Designing a minibinder against the XisI protein

The starting design is a 76-residue minibinder that rests its N-terminal loop and its second and third helices against the target, the XisI protein from Bacteroidota. All structures and outcomes here are computed rather than measured, so real binding may differ.

Target sequence: MEKIKQYQQIIASTLKEYATSNVPGMEDEVLLDFENNHFQLVTVGWNDGKYLFLPLFHLDIKPDGKIWLMVNNTDVRIAEVLVTKGVPRMDIVLGFQPQAIREYSDYAAA

Starting binder sequence: MKKYEEGEGIPVVYLNEDDELEVKTKEEVMELYKGYDYDGPFLPYEQFEPAYEKAKTNPKLKEELKEFLRELRKKQ

The predicted pose of the binder on its target:
Amino acid sequence: MEKIKQYQQIIASTLKEYATSNVPGMEDEVLLDFENNHFQLVTVGWNDGKYLFLPLFHLDIKPDGKIWLMVNNTDVRIAEVLVTKGVPRMDIVLGFQPQAIREYSDYAAA
Amino acid sequence: MKKYEEGEGIPVVYLNEDDELEVKTKEEVMELYKGYDYDGPFLPYEQFEPAYEKAKTNPKLKEELKEFLRELRKKQ
Repeated sequence: MEKIKQYQQIIASTLKEYATSNVPGMEDEVLLDFENNHFQLVTVGWNDGKYLFLPLFHLDIKPDGKIWLMVNNTDVRIAEVLVTKGVPRMDIVLGFQPQAIREYSDYAAA
Repeated sequence: MKKYEEGEGIPVVYLNEDDELEVKTKEEVMELYKGYDYDGPFLPYEQFEPAYEKAKTNPKLKEELKEFLRELRKKQ
């Protein structure tokens, strides 16, 4: 299986695993664009009279095959979850961090 | 899983009034600065923890984190 297809499947299964809202009026929705390699988990709905649209995770697979974590609005270390599922650390970029900070991480700077 | 937009009790990294990096819950910061027009910026601790912890002994990284928070503040 091509590496990019493997990563697509890992990302899709991971996002589905975290789509577990139990708040009435709120829904966790998995958005998968396999054609353009954009993947998102979003929570949307009404909570305590407030309308929310909050991307929880947003991941891109770039043409070089690396996974860029562009959004993480949770306490989950999604990069480590990907590592446990077989993604090498050097194929993961913490895109929500500035590059100067990424240089100090355990993941790829770019 | 905690969701930061909804989360009370979520730890955040922020720049305190002494220009130092500090970790508190979002509620604690909002209560500490009650009466001031302070609404961040905040970095989710869990997503920035390795950088924050390394910054304690790495002045260059510490300044990079402070500059990032200052940049975010300018965009508010």

In the binder's loop, Met1 nestles among target Tyr18, Phe57, Thr74 and Val76, while Lys2 and Tyr4 form backbone hydrogen bonds with target Asp75 and Asn73. The second helix makes salt bridges to target Arg77 and Asp106, and the third lies across target Pro98, Ile101 and Tyr104. Each mutant is made from the current lead, the best binder so far, and compared with it.

1. If we make Leu61Trp+Phe68Met, do we lose affinity? Yes, predicted affinity falls sharply. In the starting binder, Leu61 rests on target Ile101 and Tyr104, and Phe68 on target Pro98. The mutant cannot be placed reliably on the target. Tryptophan may be too bulky, or the ring at position 68 may be missed, but the two effects cannot be separated.

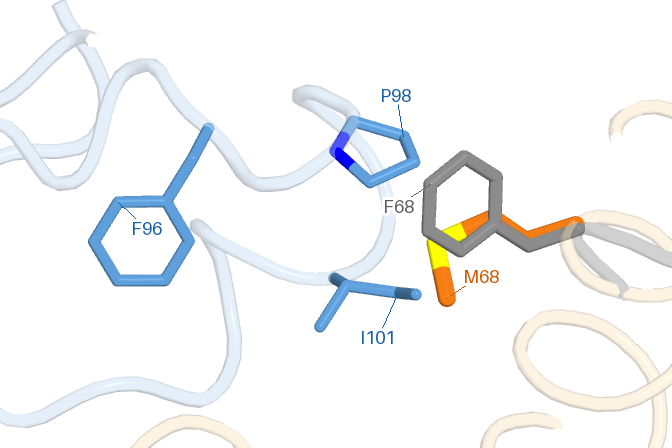
Phe68Met near target Phe96, Pro98 and Ile101, with the mutant laid onto the earlier pose, the old side chain gray, the new one orange and target residues blue. Throughout, dashed lines are the polar contacts of just the one model drawn; the discussion ignores those that don't recur across predictions.

2. Does binding survive Glu6Gln+Leu65Tyr intact? No, it is predicted to weaken. Binder Glu6 has no lasting partner, whereas Gln6 reaches target Leu52, and Tyr65 meets target Ile101 as the leucine does. Elsewhere, binder Tyr4 slips off target Thr74 and Asp75, and binder Glu5 loses its salt bridge to target Lys50. The loop may sit less snugly, though either change could be responsible.

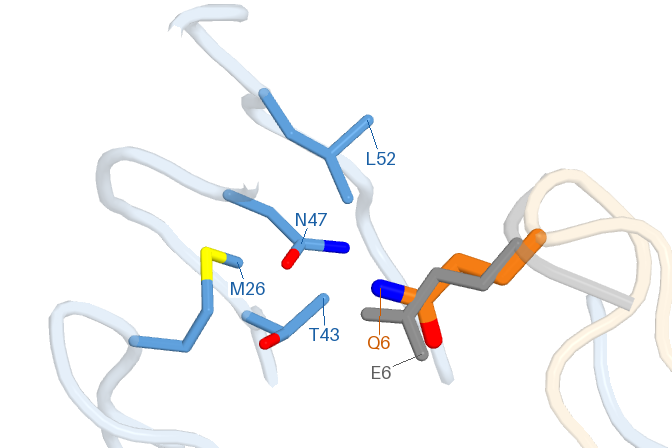
Glu6Gln with target Met26, Thr43, Asn47 and Leu52.

3. Would Glu6Phe+Leu61Val count as affinity maturation? No, it erodes modelled affinity. Binder Phe6 finds a largely hydrophobic patch that includes target Val23, Met26, Leu52 and Leu54. However, the shorter Val61 keeps target Tyr104 but loses Ile101, binder Glu5 lets go of the target, and binder Lys54 loses its hydrogen bond to the backbone of target Tyr104. New hydrophobic contact need not make up for losses elsewhere.

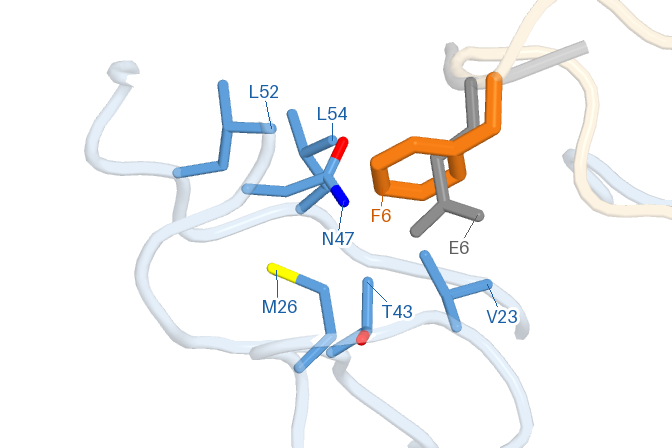
Glu6Phe with target Val23, Met26, Thr43, Asn47, Leu52 and Leu54.

4. Would Lys2Arg+Phe68Ile be a step backward for this binder? Yes, computed binding worsens. Binder Arg2 preserves the hydrogen bonds to target Asp75, which come from the binder's backbone. Ile68 keeps target Pro98 and adds Ile101, but binder Leu61 loses that same isoleucine, and binder Glu46 loses its salt bridge to target Arg77. A branched side chain may be a poor substitute for a flat ring, though it is not tested alone.

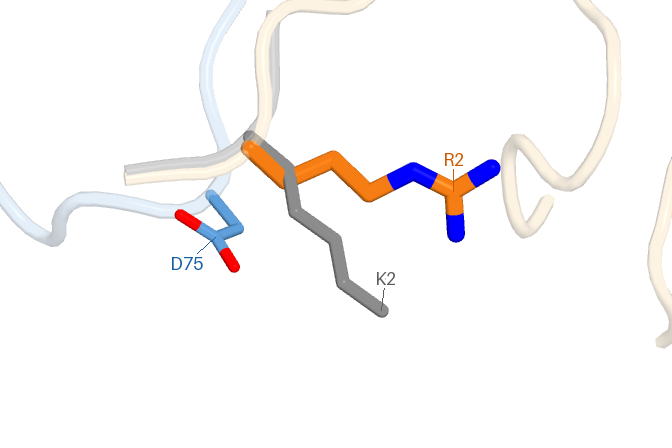
Lys2Arg beside target Asp75.

5. If we make Phe48Val+Leu65Tyr, do we lose affinity? Yes, a large drop is predicted. Binder Phe48 normally lies against target Gln97, and Leu65 against target Ile101, but the mutant has no dependable bound arrangement. Shrinking one side chain while enlarging the other might disturb how the two helices present themselves. The starting design remains the current lead.

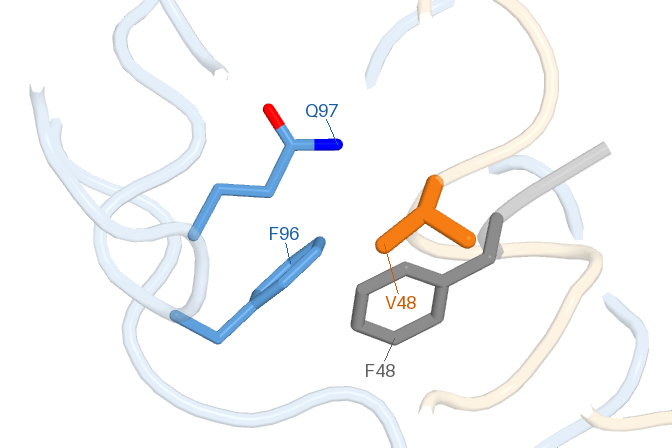
Phe48Val near target Phe96 and Gln97.

6. Does binding survive Glu5Asp+Phe68Tyr intact? Yes, and it is predicted to improve, so this mutant becomes the current lead. The shorter Asp5 stays against target Leu52 but gives up the salt bridge to target Lys50, which thus seems dispensable. Binder Tyr68 keeps an aromatic ring on target Pro98, generally a favorable pairing. These contacts do not explain the gain, and neither change can take sole credit.

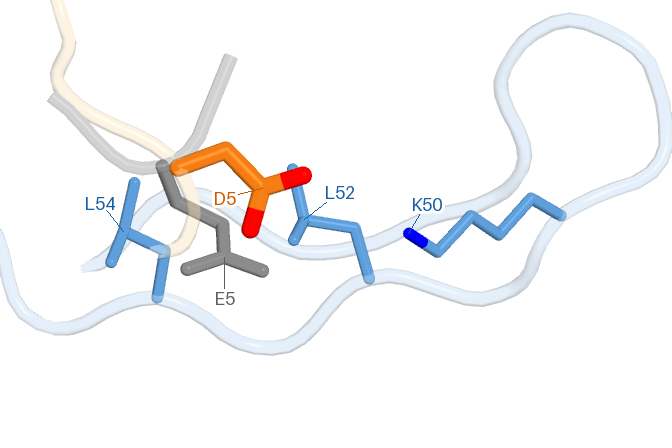
Glu5Asp with target Lys50, Leu52 and Leu54.

7. Would Pro50Glu be considered an affinity-maturing change? Yes, it raises predicted affinity and is carried forward. Binder Pro50 only grazes target Leu94, Gln97 and Tyr107. Glu50 lies against target Ser105 and hydrogen bonds to it and to the backbone of target Asp106, apparently outweighing the nearby like charge of that aspartate. Removing a proline may also steady the helix. Meanwhile, binder Tyr68 picks up target Ile101 as binder Leu61 releases it.

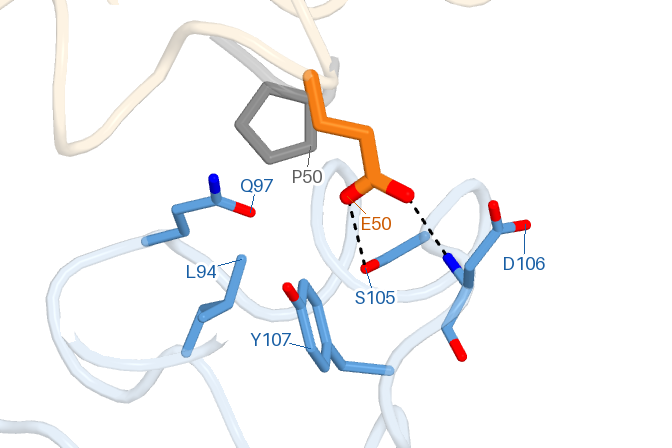
Pro50Glu with target Leu94, Gln97, Ser105, Asp106 and Tyr107.

8. Would Glu50Leu+Leu65Thr be a step backward? Yes, expected binding is far worse. The side chain of binder Leu50 cannot reproduce the hydrogen bonds to target Ser105 and Asp106, and merely brushes target Tyr107. Binder Thr65 still meets target Ile101, but binder Tyr68 no longer does, and a new hydrogen bond from binder Glu64 to target Tyr104 brings no rescue. Losing the glutamate's bonds is a plausible cause, though the polar threonine may contribute.

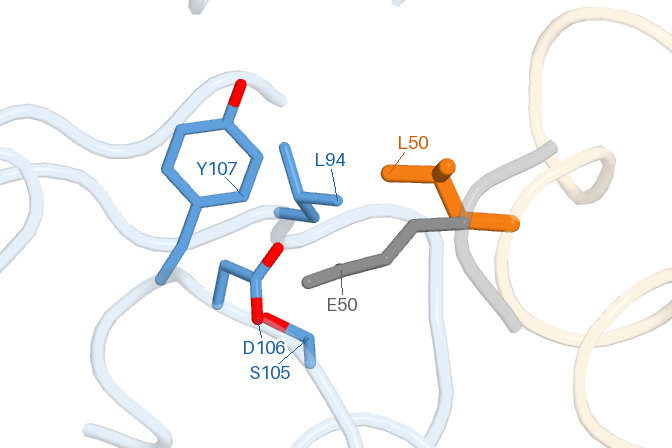
Glu50Leu with target Leu94, Ser105, Asp106 and Tyr107.

9. If we make Lys60Arg+Glu64Val, do we lose affinity? No, we are predicted to gain it, and both changes enter the current lead. Binder Arg60 leans on target Tyr104 as the lysine did. Where Glu64 touched only that tyrosine, Val64 also covers target Ala100 and Ile101. The isoleucine gains binder Phe48 as a neighbor and loses binder Leu65. Valine probably suits this hydrophobic helix face better than a carboxylate, although arginine may share the credit.

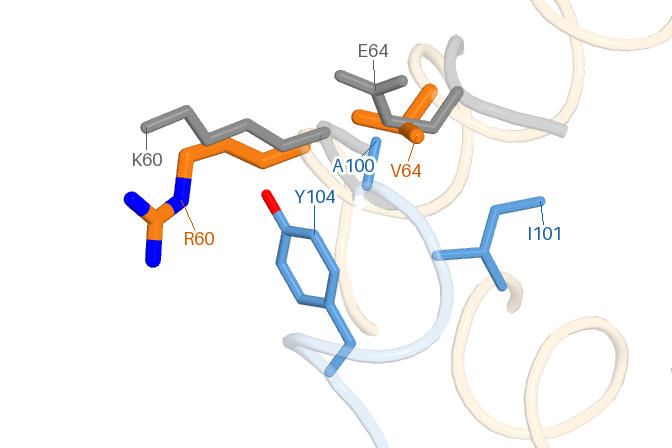
Lys60Arg+Glu64Val with target Ala100, Ile101 and Tyr104.

10. Does binding survive Lys54Glu intact? No, modelled binding weakens greatly. Binder Lys54 forms a salt bridge with target Asp106 and hydrogen bonds to the backbone of target Tyr104. Glu54 holds on to nothing, and binder Glu50 also loses its bonds to target Ser105 and Asp106. The lysine's positive charge may be what lets the binder's glutamate sit so near the target's aspartate.

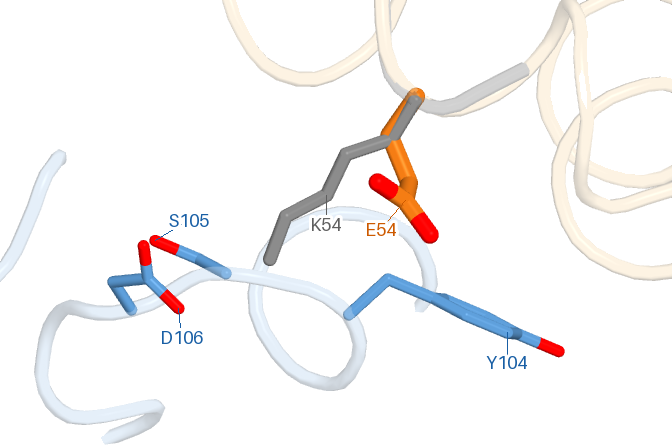
Lys54Glu with target Tyr104, Ser105 and Asp106.

11. Would Lys2Tyr+Phe48Ser mature affinity? No, it severely erodes predicted affinity. Binder Tyr2 reaches target Tyr18, Leu56 and Thr74 and hydrogen bonds to target Asp28, but the backbone bonds to target Asp75 disappear. Binder Ser48 hydrogen bonds to target Gln97, whereas phenylalanine spans target Gln97, Pro98 and Ile101. Binder Val64 also loses target Ile101 and Tyr104. Either the broken backbone pairing or the thinner hydrophobic cover could account for the drop.

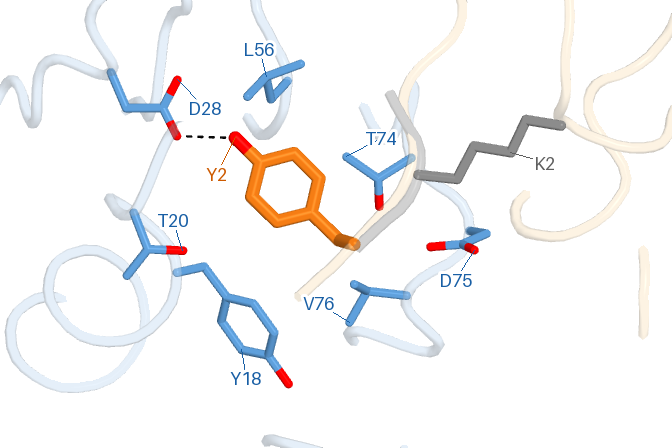
Lys2Tyr with target Tyr18, Asp28, Leu56, Thr74 and Asp75.

12. Would Met30Glu be a step backward for this binder? No, in predicted binding it is more like standing still, and the current lead stays. Position 30 lies in the binder's first helix, where neither methionine nor glutamate has a lasting contact with the target. That separation probably explains why adding a charge matters so little.

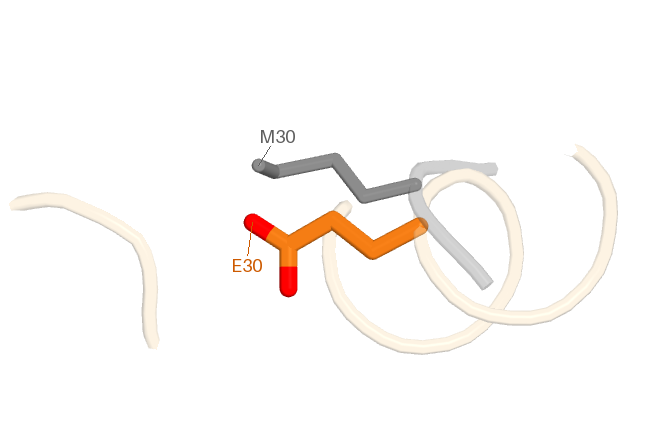
Met30Glu, with no target residue close enough to be drawn.

13. If we make Glu46Asp, do we lose affinity? No, computed affinity is about the same, and the change is not adopted. In the current lead, Glu46 rests against target Asp75 and no longer bridges to target Arg77. Asp46 keeps the Asp75 contact and adds target Thr74, while binder Leu65 regains target Ile101. The shorter acid seems to fit without offering an advantage.

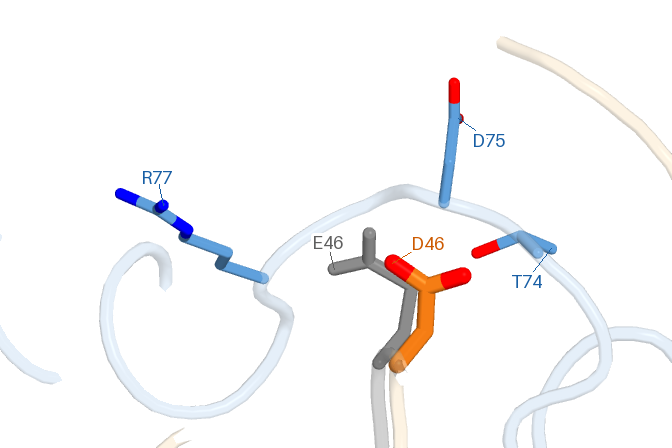
Glu46Asp with target Thr74, Asp75 and Arg77.

14. Does binding survive Tyr4Ile+Lys54Phe intact? No, it is expected to weaken substantially. Binder Ile4 retains the backbone bond to target Asn73 but loses touch with target Asp75. Binder Phe54 lies on target Tyr104, yet can supply neither the lysine's salt bridge nor its hydrogen bond. Binder Glu50 and Val64 also lose some packing. The missing lysine is a likely cause, though the smaller residue at position 4 may add to it.

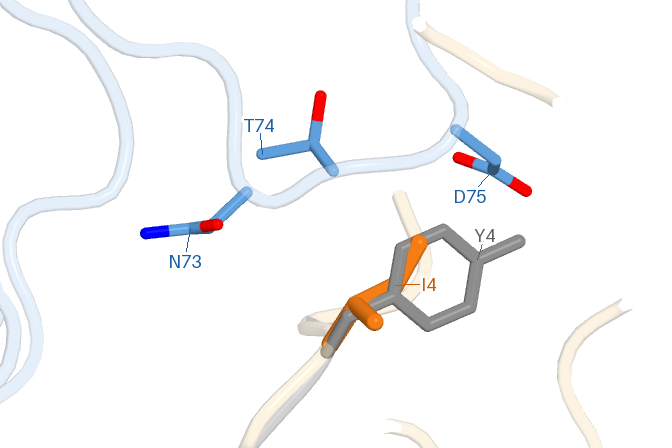
Tyr4Ile with target Asn73, Thr74 and Asp75.

15. Would Lys54Ile be considered an affinity-maturing change? No, it lowers predicted affinity. Binder Ile54 only skims target Tyr104, forfeiting the lysine's polar links, and binder Val64 comes away from target Ile101 and Tyr104. The penalty is milder than with Lys54Glu, which suggests that removing the positive charge hurts and that placing a negative one near target Asp106 hurts more.

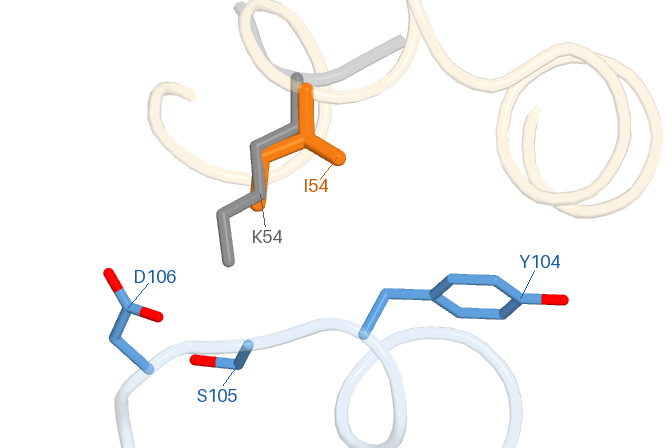
Lys54Ile with target Tyr104, Ser105 and Asp106.

16. Would Ala51Arg set this binder back? Yes, modelled binding becomes much worse. Ala51, in the binder's second helix, makes only glancing contact with target Ile101. With arginine there, no trustworthy complex emerges, so its contacts are unknown. Light contact need not mean spare room, and a long, charged side chain may simply not fit.

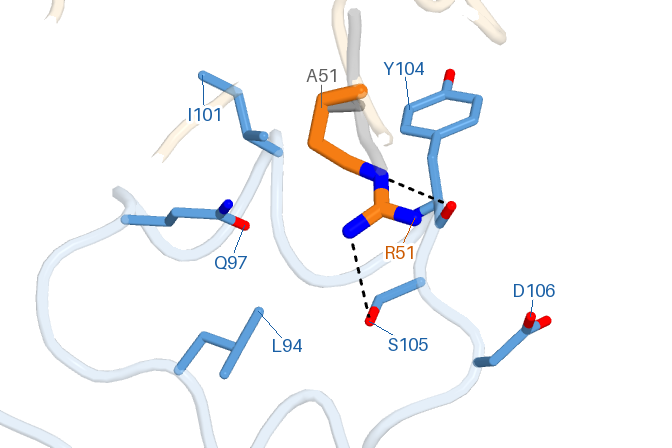
Ala51Arg near target Leu94, Gln97, Ile101, Tyr104, Ser105 and Asp106.

17. If we make Glu46Asn, do we lose affinity? No, predicted affinity holds roughly level, and the current lead is retained. Binder Asn46 trades the glutamate's contact with target Asp75 for hydrogen bonds to the backbone of target Asn72 and Thr74. Binder Lys3 and Asp5 also pick up target Thr43 and Leu52, respectively. A negative charge appears unnecessary at position 46, and the extra bonds bring no evident gain.

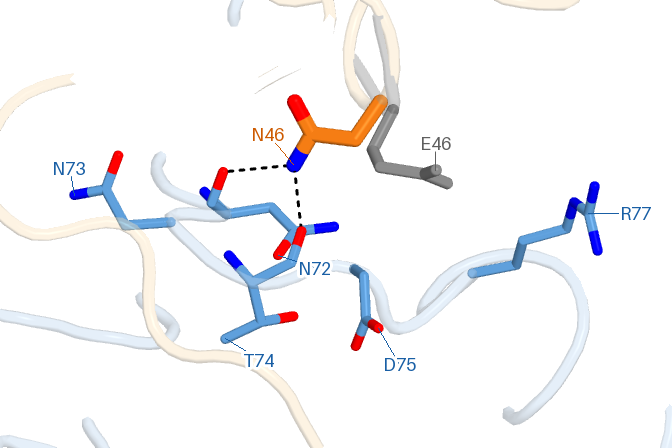
Glu46Asn with target Asn72, Asn73, Thr74, Asp75 and Arg77.

18. Does binding survive Leu61Met+Tyr68Val intact? No, it is predicted to be far weaker. Binder Met61 keeps target Tyr104 and adds Ile101, while Val68 keeps target Ile101 but no longer reaches Pro98. Losing the ring against that proline is a reasonable explanation, in line with the earlier methionine and isoleucine mutants at position 68, although each carries a second change.

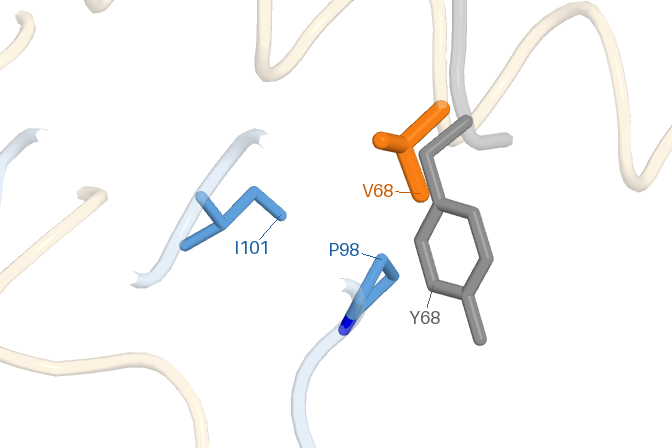
Tyr68Val with target Pro98 and Ile101.

The best design overall is mutant 9, which carries Glu5Asp+Pro50Glu+Lys60Arg+Glu64Val+Phe68Tyr. It is predicted to bind far better than the starting design, and its interface is modelled with confidence.

Final binder sequence: MKKYDEGEGIPVVYLNEDDELEVKTKEEVMELYKGYDYDGPFLPYEQFEEAYEKAKTNPRLKEVLKEYLRELRKKQ

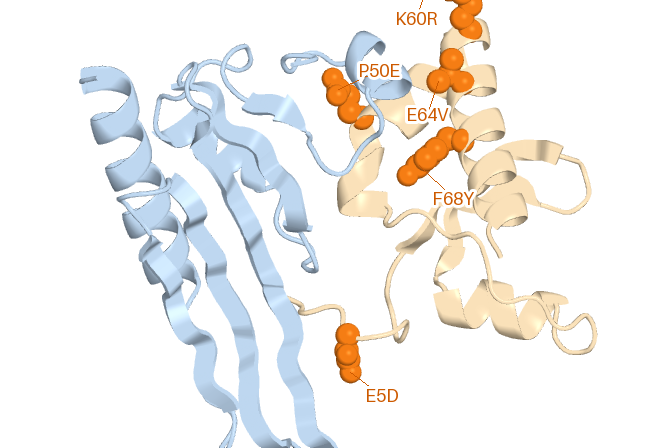
The whole final complex, with the target pale blue, the binder pale orange and the side chains that differ from the start as orange spheres.

What does this target want from a binder? The predictions favor an N-terminal loop whose backbone, at positions 2 and 4, pairs with target Asp75 and Asn73, while Met1 occupies a hydrophobic patch and Lys3 bridges to target Asp28. In the second helix, the clearest preferences are a hydrogen-bonding glutamate at 50 and a positive lysine at 54, together engaging target Tyr104, Ser105 and Asp106. Binder Gln47 and Glu49, never varied, add polar links to target Asn72, Gln97 and Arg77.

Over target Pro98, Ala100, Ile101 and Tyr104, the predictions favor hydrophobic cover, with aromatic rings at binder positions 48 and 68, leucine at 61 and valine at 64, though this evidence comes from paired changes. Binder positions 30 and 46 tolerate the substitutions tried. The changes to avoid, by these predictions, are replacing binder Lys54, putting a long charged residue in place of Ala51, shrinking the rings at 48 and 68, and gaining new loop contacts at the expense of the backbone pairing.